Minibinder against the flagellar protein FlgN from Bacillaceae

The surface the binder covers on FlgN is almost entirely helical: a long strip where leucines, a few other nonpolar residues and one histidine lie among many lysines, arginines and glutamates, with a short loop at one end. FlgN is known as an export chaperone for flagellar hook-associated proteins. The binder is a 63-residue minibinder made of two helices joined by an acidic linker.

Target, FlgN: MQAEKLIQTLEKLLQLHQNLHKITLQKTESLKSENVEQIKELLKKEQMFLQAIKQIEAERIQETITFLGSEGDLTLSACIEKAKGEQKESLKVIAKEFKETMDKLKEANLLNRELTQQALQFVSISLDMLMPQESFTNYQRPDQNQTQTEKRRRSLFDSQV
Starting design: MDLYDKFQKLVDKFDEVLDEFDSDDDDDDDDDDEILELILIIRELTWKLYIFYFDYKDSLINI

Predicted structure:
């Protein structure tokens, strides 16, 4: 069985995801410091790693098909079940490290999203404090003959906040 | 949608966002607008990445 090539490809994928996680942590710091140039650099690096991961994922799919001899279940669990000896243990370690890395990536991206949402909420609150409260009550129609029956609801102009 | 296609969609979104940003390389005097634009971009990309990795386990590992 050709598990050696599959294992090498999986190790490369894992390393790329670990590097992507480091970039994601650097984005957290650049969001806090509002370093525009660093943010731009990190986005370009992130894109480069995602492109590399995509290319290696195509290799992993083909090598998994070759190792399993079918196209049905192409998961690492299926590969582990078929593998034997040291290659089975290597695949188990790789799968565990992938799971840990994916959880870290998930958590780091959620944090970064929350930081961006907090920053946007702060900007919105600051604008509201500077603007008179009457800005949203500028809904006053001149005398116009519209059918009022159906959309008092449409007085959006005076509804909301 | 398989994992390769999901990565392709992510890469395409980064390309779209970064191309727009590079072509808008003029000196806009308003630094606050630039940081705000980047924050909006990152909010969108981080959500797509969060959702992607949330589903990743079933696509690769089948835990």
């Amino acid at each position: 069985m050709q598990a050696e090539k599959l294992i090498q490809t999986l190790e490369k994928l894992l390393q790329l995801h670990q590097n992507l996680h480091k970039i994601t942590l650097q984005k957290t710091e650049s969001l806090k410091s509002e370093n525009v140039e660093q943010i731009k650099e990190l986005l370009k690096k992130e894109q480069m790693f995602l492109q590399a991961i995509k290319q290696i994922e195509a290799e992993r799919i083909q090598e998994t098909i070759t190792f399993l001899g079918s196209e049905g279940d192409l998961t690492l669990s299926a590969c582990i079940e078929k593998a034997k000896g040291e290659q089975k243990e290597s695949l188990k370690v790789i799968a565990k490290e992938f799971k840990e890395t994916m959880d870290k990536l998930k958590e780091a991206n959620l944090l970064n999203r929350e930081l961006t949402q907090q920053a946007l909420q702060f900007v919105s609150i600051s604008l509201d404090m500077l603007m008179p409260q009457e800005s949203f009550t500028n809904y006053q129609r001149p005398d116009q003959n519209q059918t009022q029956t159906e959309k008092r609801r449409r007085s959006l102009f005076d509804s909301q906040v | 949608m398989d994992l390769y296609d999901k990565f392709q969609k992510l890469v395409d979104k980064f390309d779209e966002v970064l191309d727009e940003f590079d072509s808008d390389d003029d000196d806009d005097d308003d630094d606050d607008d630039e940081i705000l634009e980047l924050i909006l971009i990152i909010r969108e990309l981080t959500w797509k990445l969060y959702i992607f990795y949330f589903d990743y386990k079933d696509s690769l590992i089948n835990i």

Structures, contacts and rankings here all come from computation; nothing has been measured, so every binding effect is a model's expectation and not an experimental result. Each mutant is compared with the working design, the best one so far, and its changes are kept only if it ranks higher.

In the starting model, the binder's first helix runs along target residues Lys40 to Ala58, with Tyr4, Phe7, Val11, Phe14 and Leu18 facing the target. The second helix carries more of the contact. Its Ile39 and Ile42 sit near the target's Leu31, Thr116 and Leu120, its Tyr53 and Tyr56 near His17 and Met102, and its Leu60 and Ile61 near Phe98. Binder Lys57 forms a salt bridge with target Asp103.

F14R/I39Q/Y56F is the first mutant, and it is predicted to be damaging, ranking far below the working design. Phe14 lies against Glu46, Gln47 and Leu50 of the target, Ile39 against Thr116, Ala119 and Leu120, and Tyr56 against His17 and Met102. For the mutant, the model finds no bound arrangement it trusts, so there are no new contacts to compare. Putting a charge at 14 and a polar amide at 39 probably suits these partly nonpolar sites poorly, but the three changes come together and the blame can't be divided.

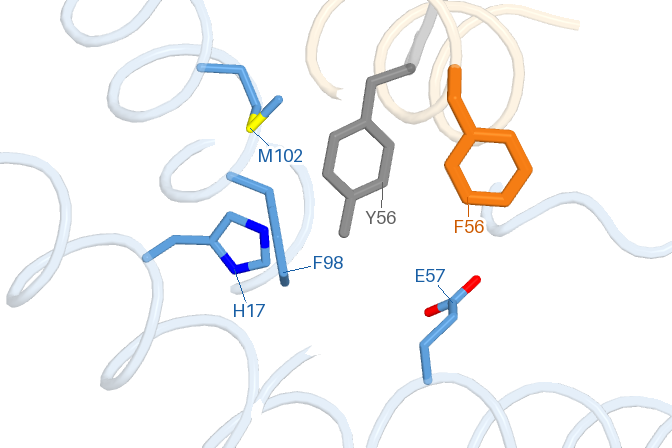
Close-up of Y56F, with the old side chain in gray, the new one in orange and target residues His17, Glu57, Phe98 and Met102 in blue. Only one of the repeated predictions is pictured each time, with dashes for its possible hydrogen bonds; some don't hold up in repeat predictions, and the text doesn't count them.

L18R, a single change on the first helix, is predicted to be harmful, by a large margin. In the working design, Leu18 rests on Leu43, Lys44 and Gln47 of the target. With arginine there, the prediction no longer settles on a reliable complex. A likely reason is charge: the new side chain is positive, and so is Lys44 beside it.

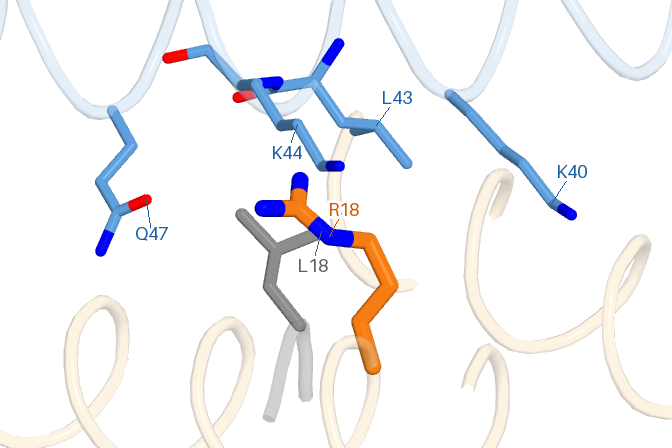
Close-up of L18R, laid onto the earlier design's pose, with target residues Lys40, Leu43, Lys44 and Gln47.

Next comes Y4F, near the start of the first helix. It ranks far lower than the working design. Tyr4 sits against the target's Lys54 and Ala58, and the change removes only its hydroxyl group. The model loses confidence in the complex all the same. No hydrogen bond from Tyr4 is seen in the working design, so the contacts don't explain so large a drop.

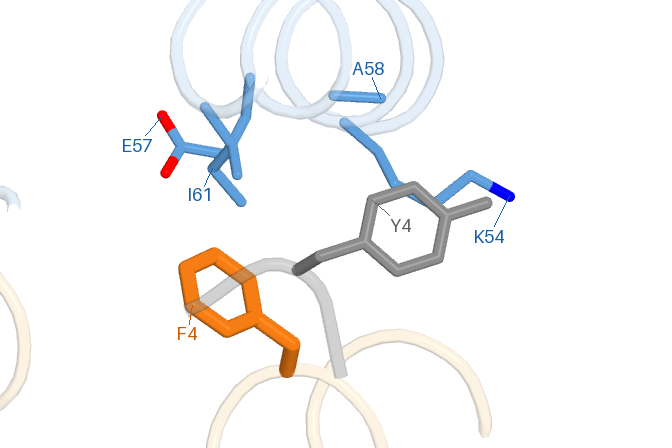
Close-up of Y4F, laid onto the earlier design's pose, with target residues Lys54, Glu57, Ala58 and Ile61.

Y56G, on the second helix, brings a large predicted loss. Tyr56 covers His17 and Met102 of the target, and glycine has no side chain to put in its place. No dependable pose comes back for the mutant. The missing ring is the probable cause, since nothing else at this position could fill the space.

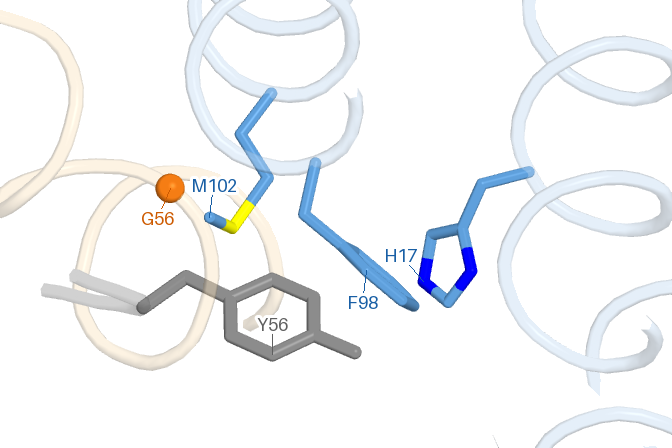
Close-up of Y56G, laid onto the earlier design's pose, with target residues His17, Phe98 and Met102.

L36K, also on the second helix, is predicted to be strongly advantageous. It ranks far higher and becomes the working design. Leu36 has only a marginal contact with the target's Leu120, whereas Lys36 lies along both Leu120 and Val123. Lysine's long carbon chain can plausibly cover these nonpolar residues while its charged end stays in water. The whole pose also shifts: Phe7 gains Glu46 and Gln47 and gives up Ile53, Gln8 gains Gln47, and Leu3 and Tyr4 lose their contacts with Glu57 and Ala58. Some of the benefit may come from that shift.

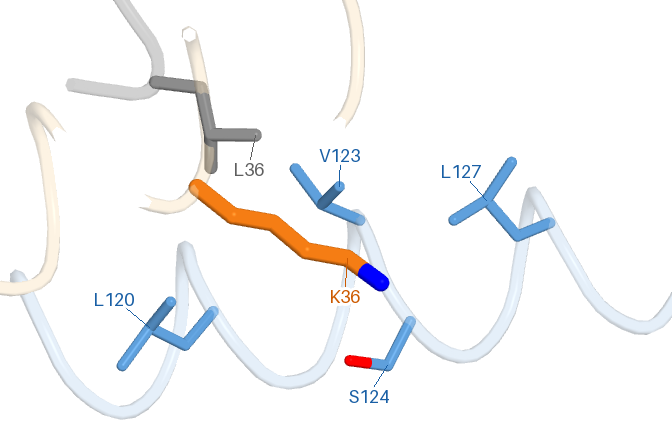
Close-up of L36K, with target residues Leu120, Val123, Ser124 and Leu127.

F7Y is a predicted loss of plain size. Phe7 now packs against Glu46, Gln47 and Leu50 of the target. Tyr7 keeps Glu46 and Leu50, adds a hydrogen bond to Glu46, and no longer touches Gln47. A gained hydrogen bond would normally look favorable, so the contacts give no clear reason for the lower rank. Phenylalanine stays.

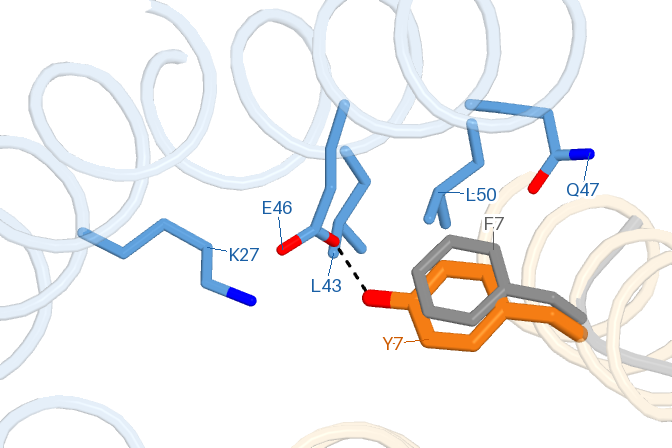
Close-up of F7Y, with target residues Lys27, Leu43, Glu46, Gln47 and Leu50.

The triple mutant K36R/L40A/I63F ranks far below the working design. Lys36 packs on Leu120 and Val123, Leu40 on Leu120, and Ile63, in the tail, makes only a fleeting contact with Ser77. The mutant yields no trustworthy pose. Alanine at 40 is much smaller than leucine and would probably cover less of Leu120, but no mutant tests that change separately, and the parts played by arginine and phenylalanine are equally open.

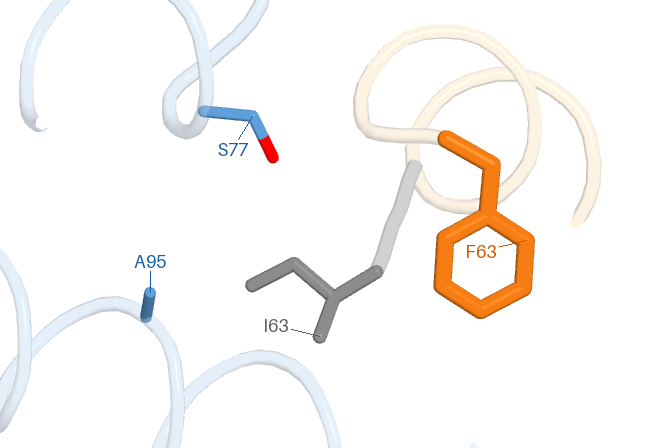
Close-up of I63F, laid onto the earlier design's pose, with target residues Ser77 and Ala95.

D32Y/Y50V/I61V is predicted to be very damaging. Asp32 touches the target's Leu127, Tyr50 packs on Lys106 and Leu110, and Ile61 packs on Phe98 and Lys99 while its backbone hydrogen-bonds to Ser77. The model can't place the mutant with confidence. Valine is smaller than the residue it replaces at both 50 and 61, so lost contact area is a reasonable suspicion, though not one that this combination can prove.

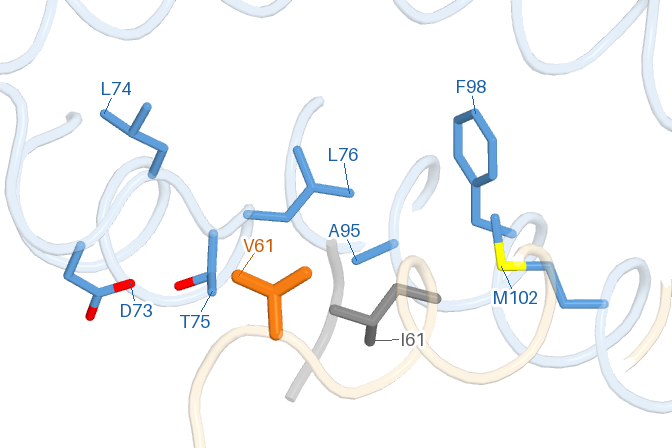
Close-up of I61V, laid onto the earlier design's pose, with target residues Asp73, Leu74, Thr75, Leu76, Ala95, Phe98 and Met102.

Y4F appears again, this time on the shifted pose that came with Lys36, and is again predicted to be harmful by a wide margin. Tyr4 now rests on Leu50 and Lys54 of the target. As before, losing one hydroxyl leaves the model without a firm answer, and as before no listed contact depends on that hydroxyl. The effect is consistent, but its cause stays unexplained.

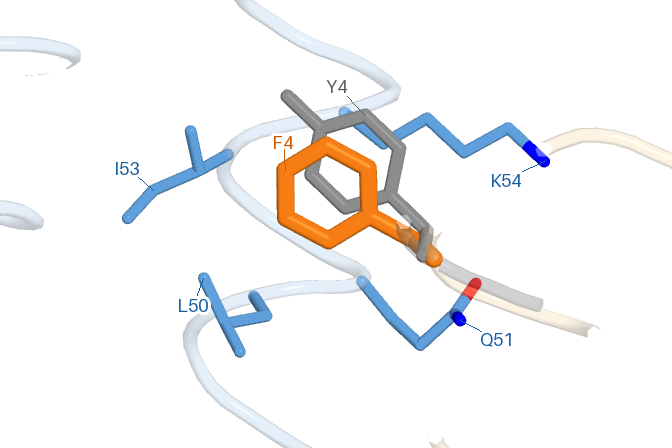
Close-up of Y4F, laid onto the earlier design's pose, with target residues Leu50, Gln51, Ile53 and Lys54.

V11L, in the middle of the first helix, ranks lower than the working design. Val11 packs on the target's Leu43; Leu11 keeps that contact and adds Lys44. Elsewhere, binder Asp15 loses its salt bridge with Lys44, and binder Arg43 loses its packing on target Arg113. The bulkier side chain may be crowding Lys44 away from Asp15, which would trade a charge pair for a little extra packing.

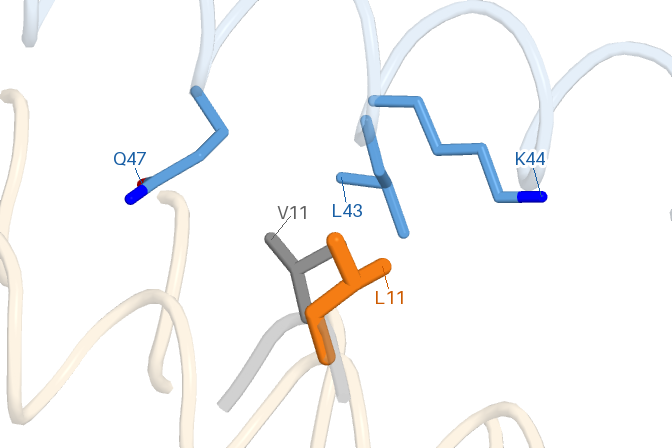
Close-up of V11L, with target residues Leu43, Lys44 and Gln47.

F7Y/L18Y/F54E is predicted to be helpful: it ranks higher, and all three changes enter the working design. Tyr7 again hydrogen-bonds to Glu46 and packs on Glu46 and Leu50. Tyr18 keeps Leu18's contacts with Val36 and Lys40 and adds Glu37. Glu54 stays against Lys106, where Phe54 was, and its negative charge plausibly suits that lysine better than a ring does. Binder Arg43 gains Gln117, while Gln8 loses Gln47 and Lys36 loses Leu120. Since F7Y alone ranks lower on this same background, the gain must depend on L18Y, F54E or the combination; which one is not resolved.

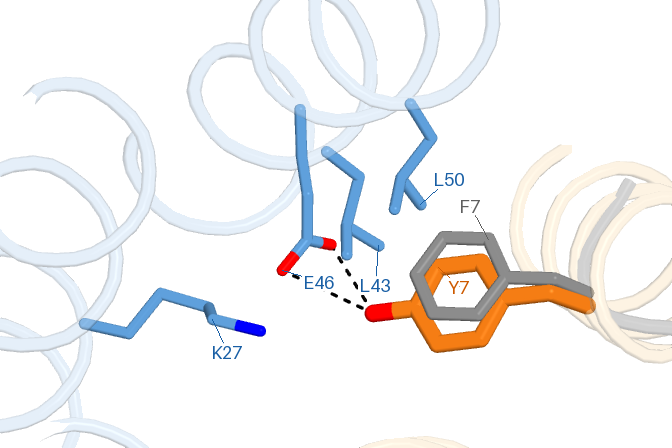
Close-up of F7Y, with the old binder laid onto the new pose and target residues Lys27, Leu43, Glu46 and Leu50.

V11L is tried again on the updated design and carries a large predicted loss. Val11 now touches both Leu43 and Gln47 of the target. With leucine, the model reaches no convincing pose. The added bulk may again be what fits badly, though without a reliable structure this can't be checked.

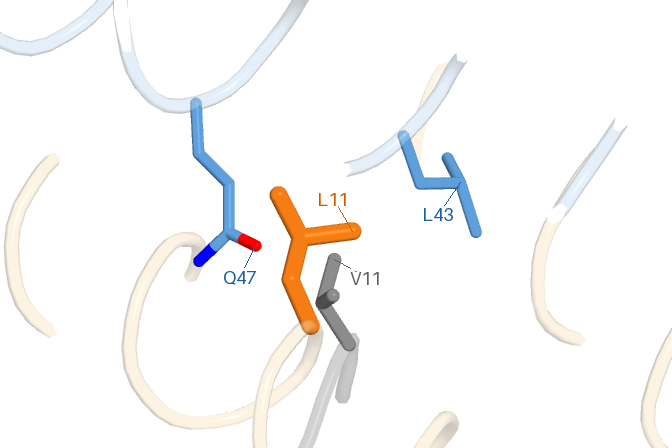
Close-up of V11L, laid onto the earlier design's pose, with target residues Leu43 and Gln47.

The mutant D15E/D30S/L60F ranks far lower. Asp15 comes only loosely near the target's Lys40, and Asp30 has no lasting contact with the target. Leu60 is much more involved: it packs on Arg60, Leu76, Phe98 and Met102 of the target, and its backbone pairs with that of Leu76. No confident complex is predicted for the mutant. Phenylalanine may be too large for a site already bordered by four residues, but the other two changes can't be ruled out.

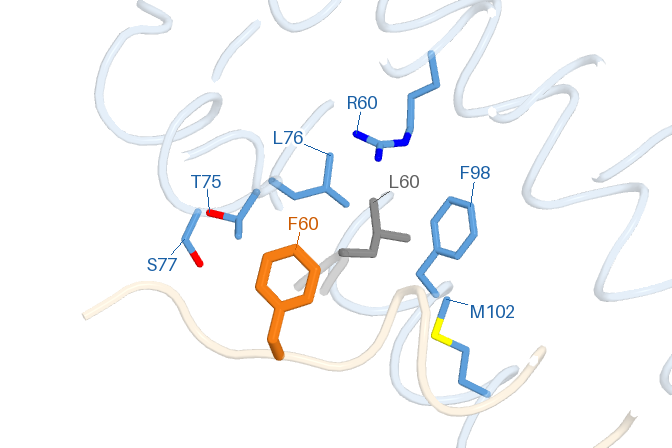
Close-up of L60F, laid onto the earlier design's pose, with target residues Arg60, Thr75, Leu76, Ser77, Phe98 and Met102.

D28I/D30L/I42Y is a predicted loss, plain but not among the largest. Positions 28 and 30 have no steady contact with the target before or after. Ile42 packs on Leu31, Ile39 and Thr116 of the target, and Tyr42 keeps all three while adding Lys27. Lys36 regains Leu120, and Arg43 gives up Gln117. The contacts at 42 look no poorer, so they don't account for the lower rank; two nonpolar residues placed where they meet no target partner may contribute.

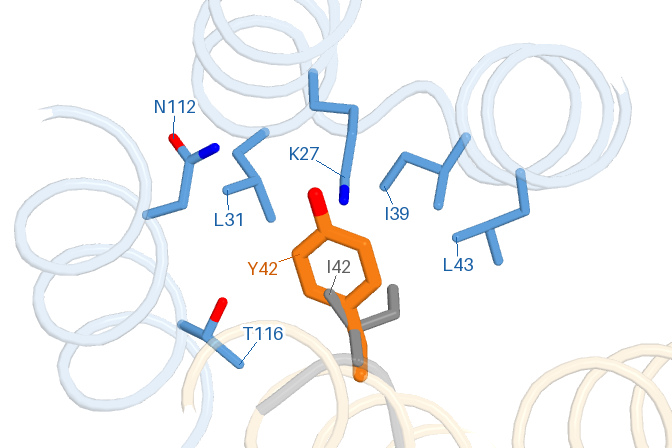
Close-up of I42Y, with target residues Lys27, Leu31, Ile39, Leu43, Asn112 and Thr116.

I61L, near the end of the second helix, is predicted to be advantageous. It ranks higher and is carried forward. In the working design, Ile61 has only a backbone hydrogen bond to Ser77 of the target. Leu61 gives that up and packs on Leu76, Ala95, Phe98, Lys99 and Met102, while neighboring Asn62 loses Thr75. The two side chains are equally nonpolar and equal in size, so the difference probably lies in leucine's shape, which here meets a mostly nonpolar patch.

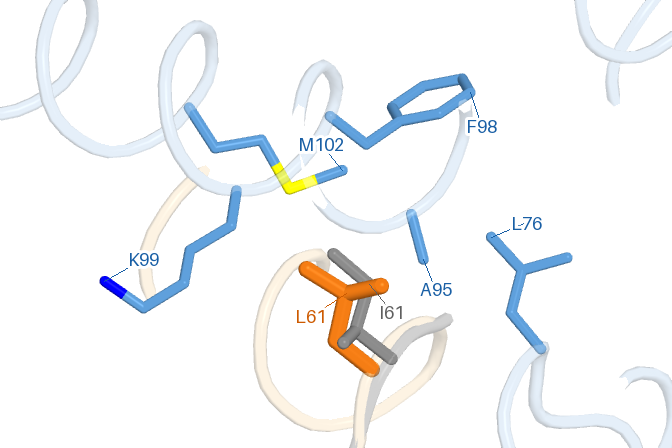
Close-up of I61L, with target residues Leu76, Ala95, Phe98, Lys99 and Met102.

T46I/L49V/Y53I is predicted to be strongly harmful. Thr46 packs on Asn112 and Arg113 of the target, and Leu49 on Asn109. Tyr53 does more, with a hydrogen bond to His17 and packing on His17, Leu20, Met102 and Leu105. The mutant gives no pose worth reading in detail. Isoleucine has neither a ring nor a hydroxyl, so it can't replace the bond to His17; this is the likeliest weak point, though the three changes are not separated.

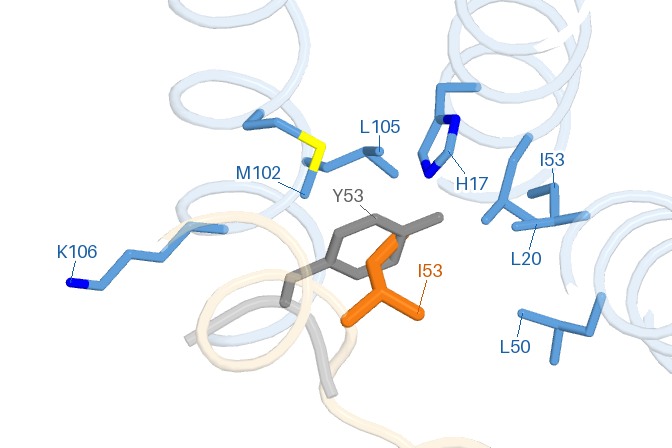
Close-up of Y53I, with target residues His17, Leu20, Leu50, Ile53, Met102, Leu105 and Lys106.

K36F/I39M/K57F ranks far below the working design, although here the model does give a readable pose. Phe36 touches Leu120 of the target where Lys36 touched Val123. Met39 keeps Ile39's contacts with Thr116, Ala119 and Leu120. Phe57 packs on Lys99 and Met102 but loses the salt bridge Lys57 makes with Asp103, as an uncharged ring must. Asp15 also loses its salt bridge with Lys40, and Val11 its contact with Gln47. The missing charge pairs probably matter, but the share of each change is unknown.

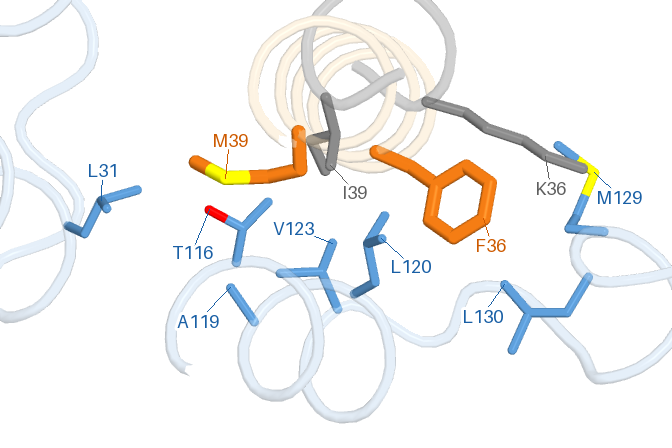
Close-up of I39M and K36F, with target residues Leu31, Thr116, Ala119, Leu120, Val123, Met129 and Leu130.

The best design overall is therefore the starting one with F7Y/L18Y/L36K/F54E/I61L. It ranks far higher than the start, and its modelled interface is confident.

Final design: MDLYDKYQKLVDKFDEVYDEFDSDDDDDDDDDDEIKELILIIRELTWKLYIFYEDYKDSLLNI

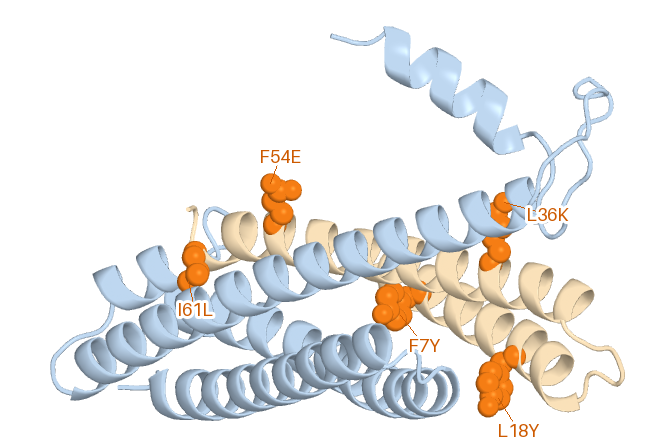
The whole final complex, with the target in pale blue, the binder in pale orange and the side chains that differ from the start as orange spheres.

What this target wants, as far as the predictions go, is a nonpolar core with tyrosines at particular points and charges matched to its lysines and to Asp103. On the first helix, they favor tyrosine at 4, where phenylalanine fails twice, and valine at 11, where leucine ranks lower both times. Position 18 should not carry arginine; tyrosine is accepted there within a successful combination. Tyrosine at 7 is kept on the same terms, having ranked lower when tried alone.

On the second helix, the clearest single-change lessons are lysine instead of leucine at 36, leucine instead of isoleucine at 61, and an intact tyrosine at 56, where glycine is very costly. Ile39, Ile42, Tyr53 and Leu60 fill the nonpolar stretches around Leu120, Leu31, Met102 and Phe98, and every combination that replaces one of them ranks lower, though none proves which change is at fault. Lys57 is best left to pair with Asp103, and glutamate at 54, facing Lys106, looks suitable but is untested alone.

The things to avoid are positive charge beside the target's lysines, lost side-chain bulk where the binder covers His17 and Met102, and the assumption that one more contact or hydrogen bond means a better design: F7Y and the first V11L both add a contact and still rank lower.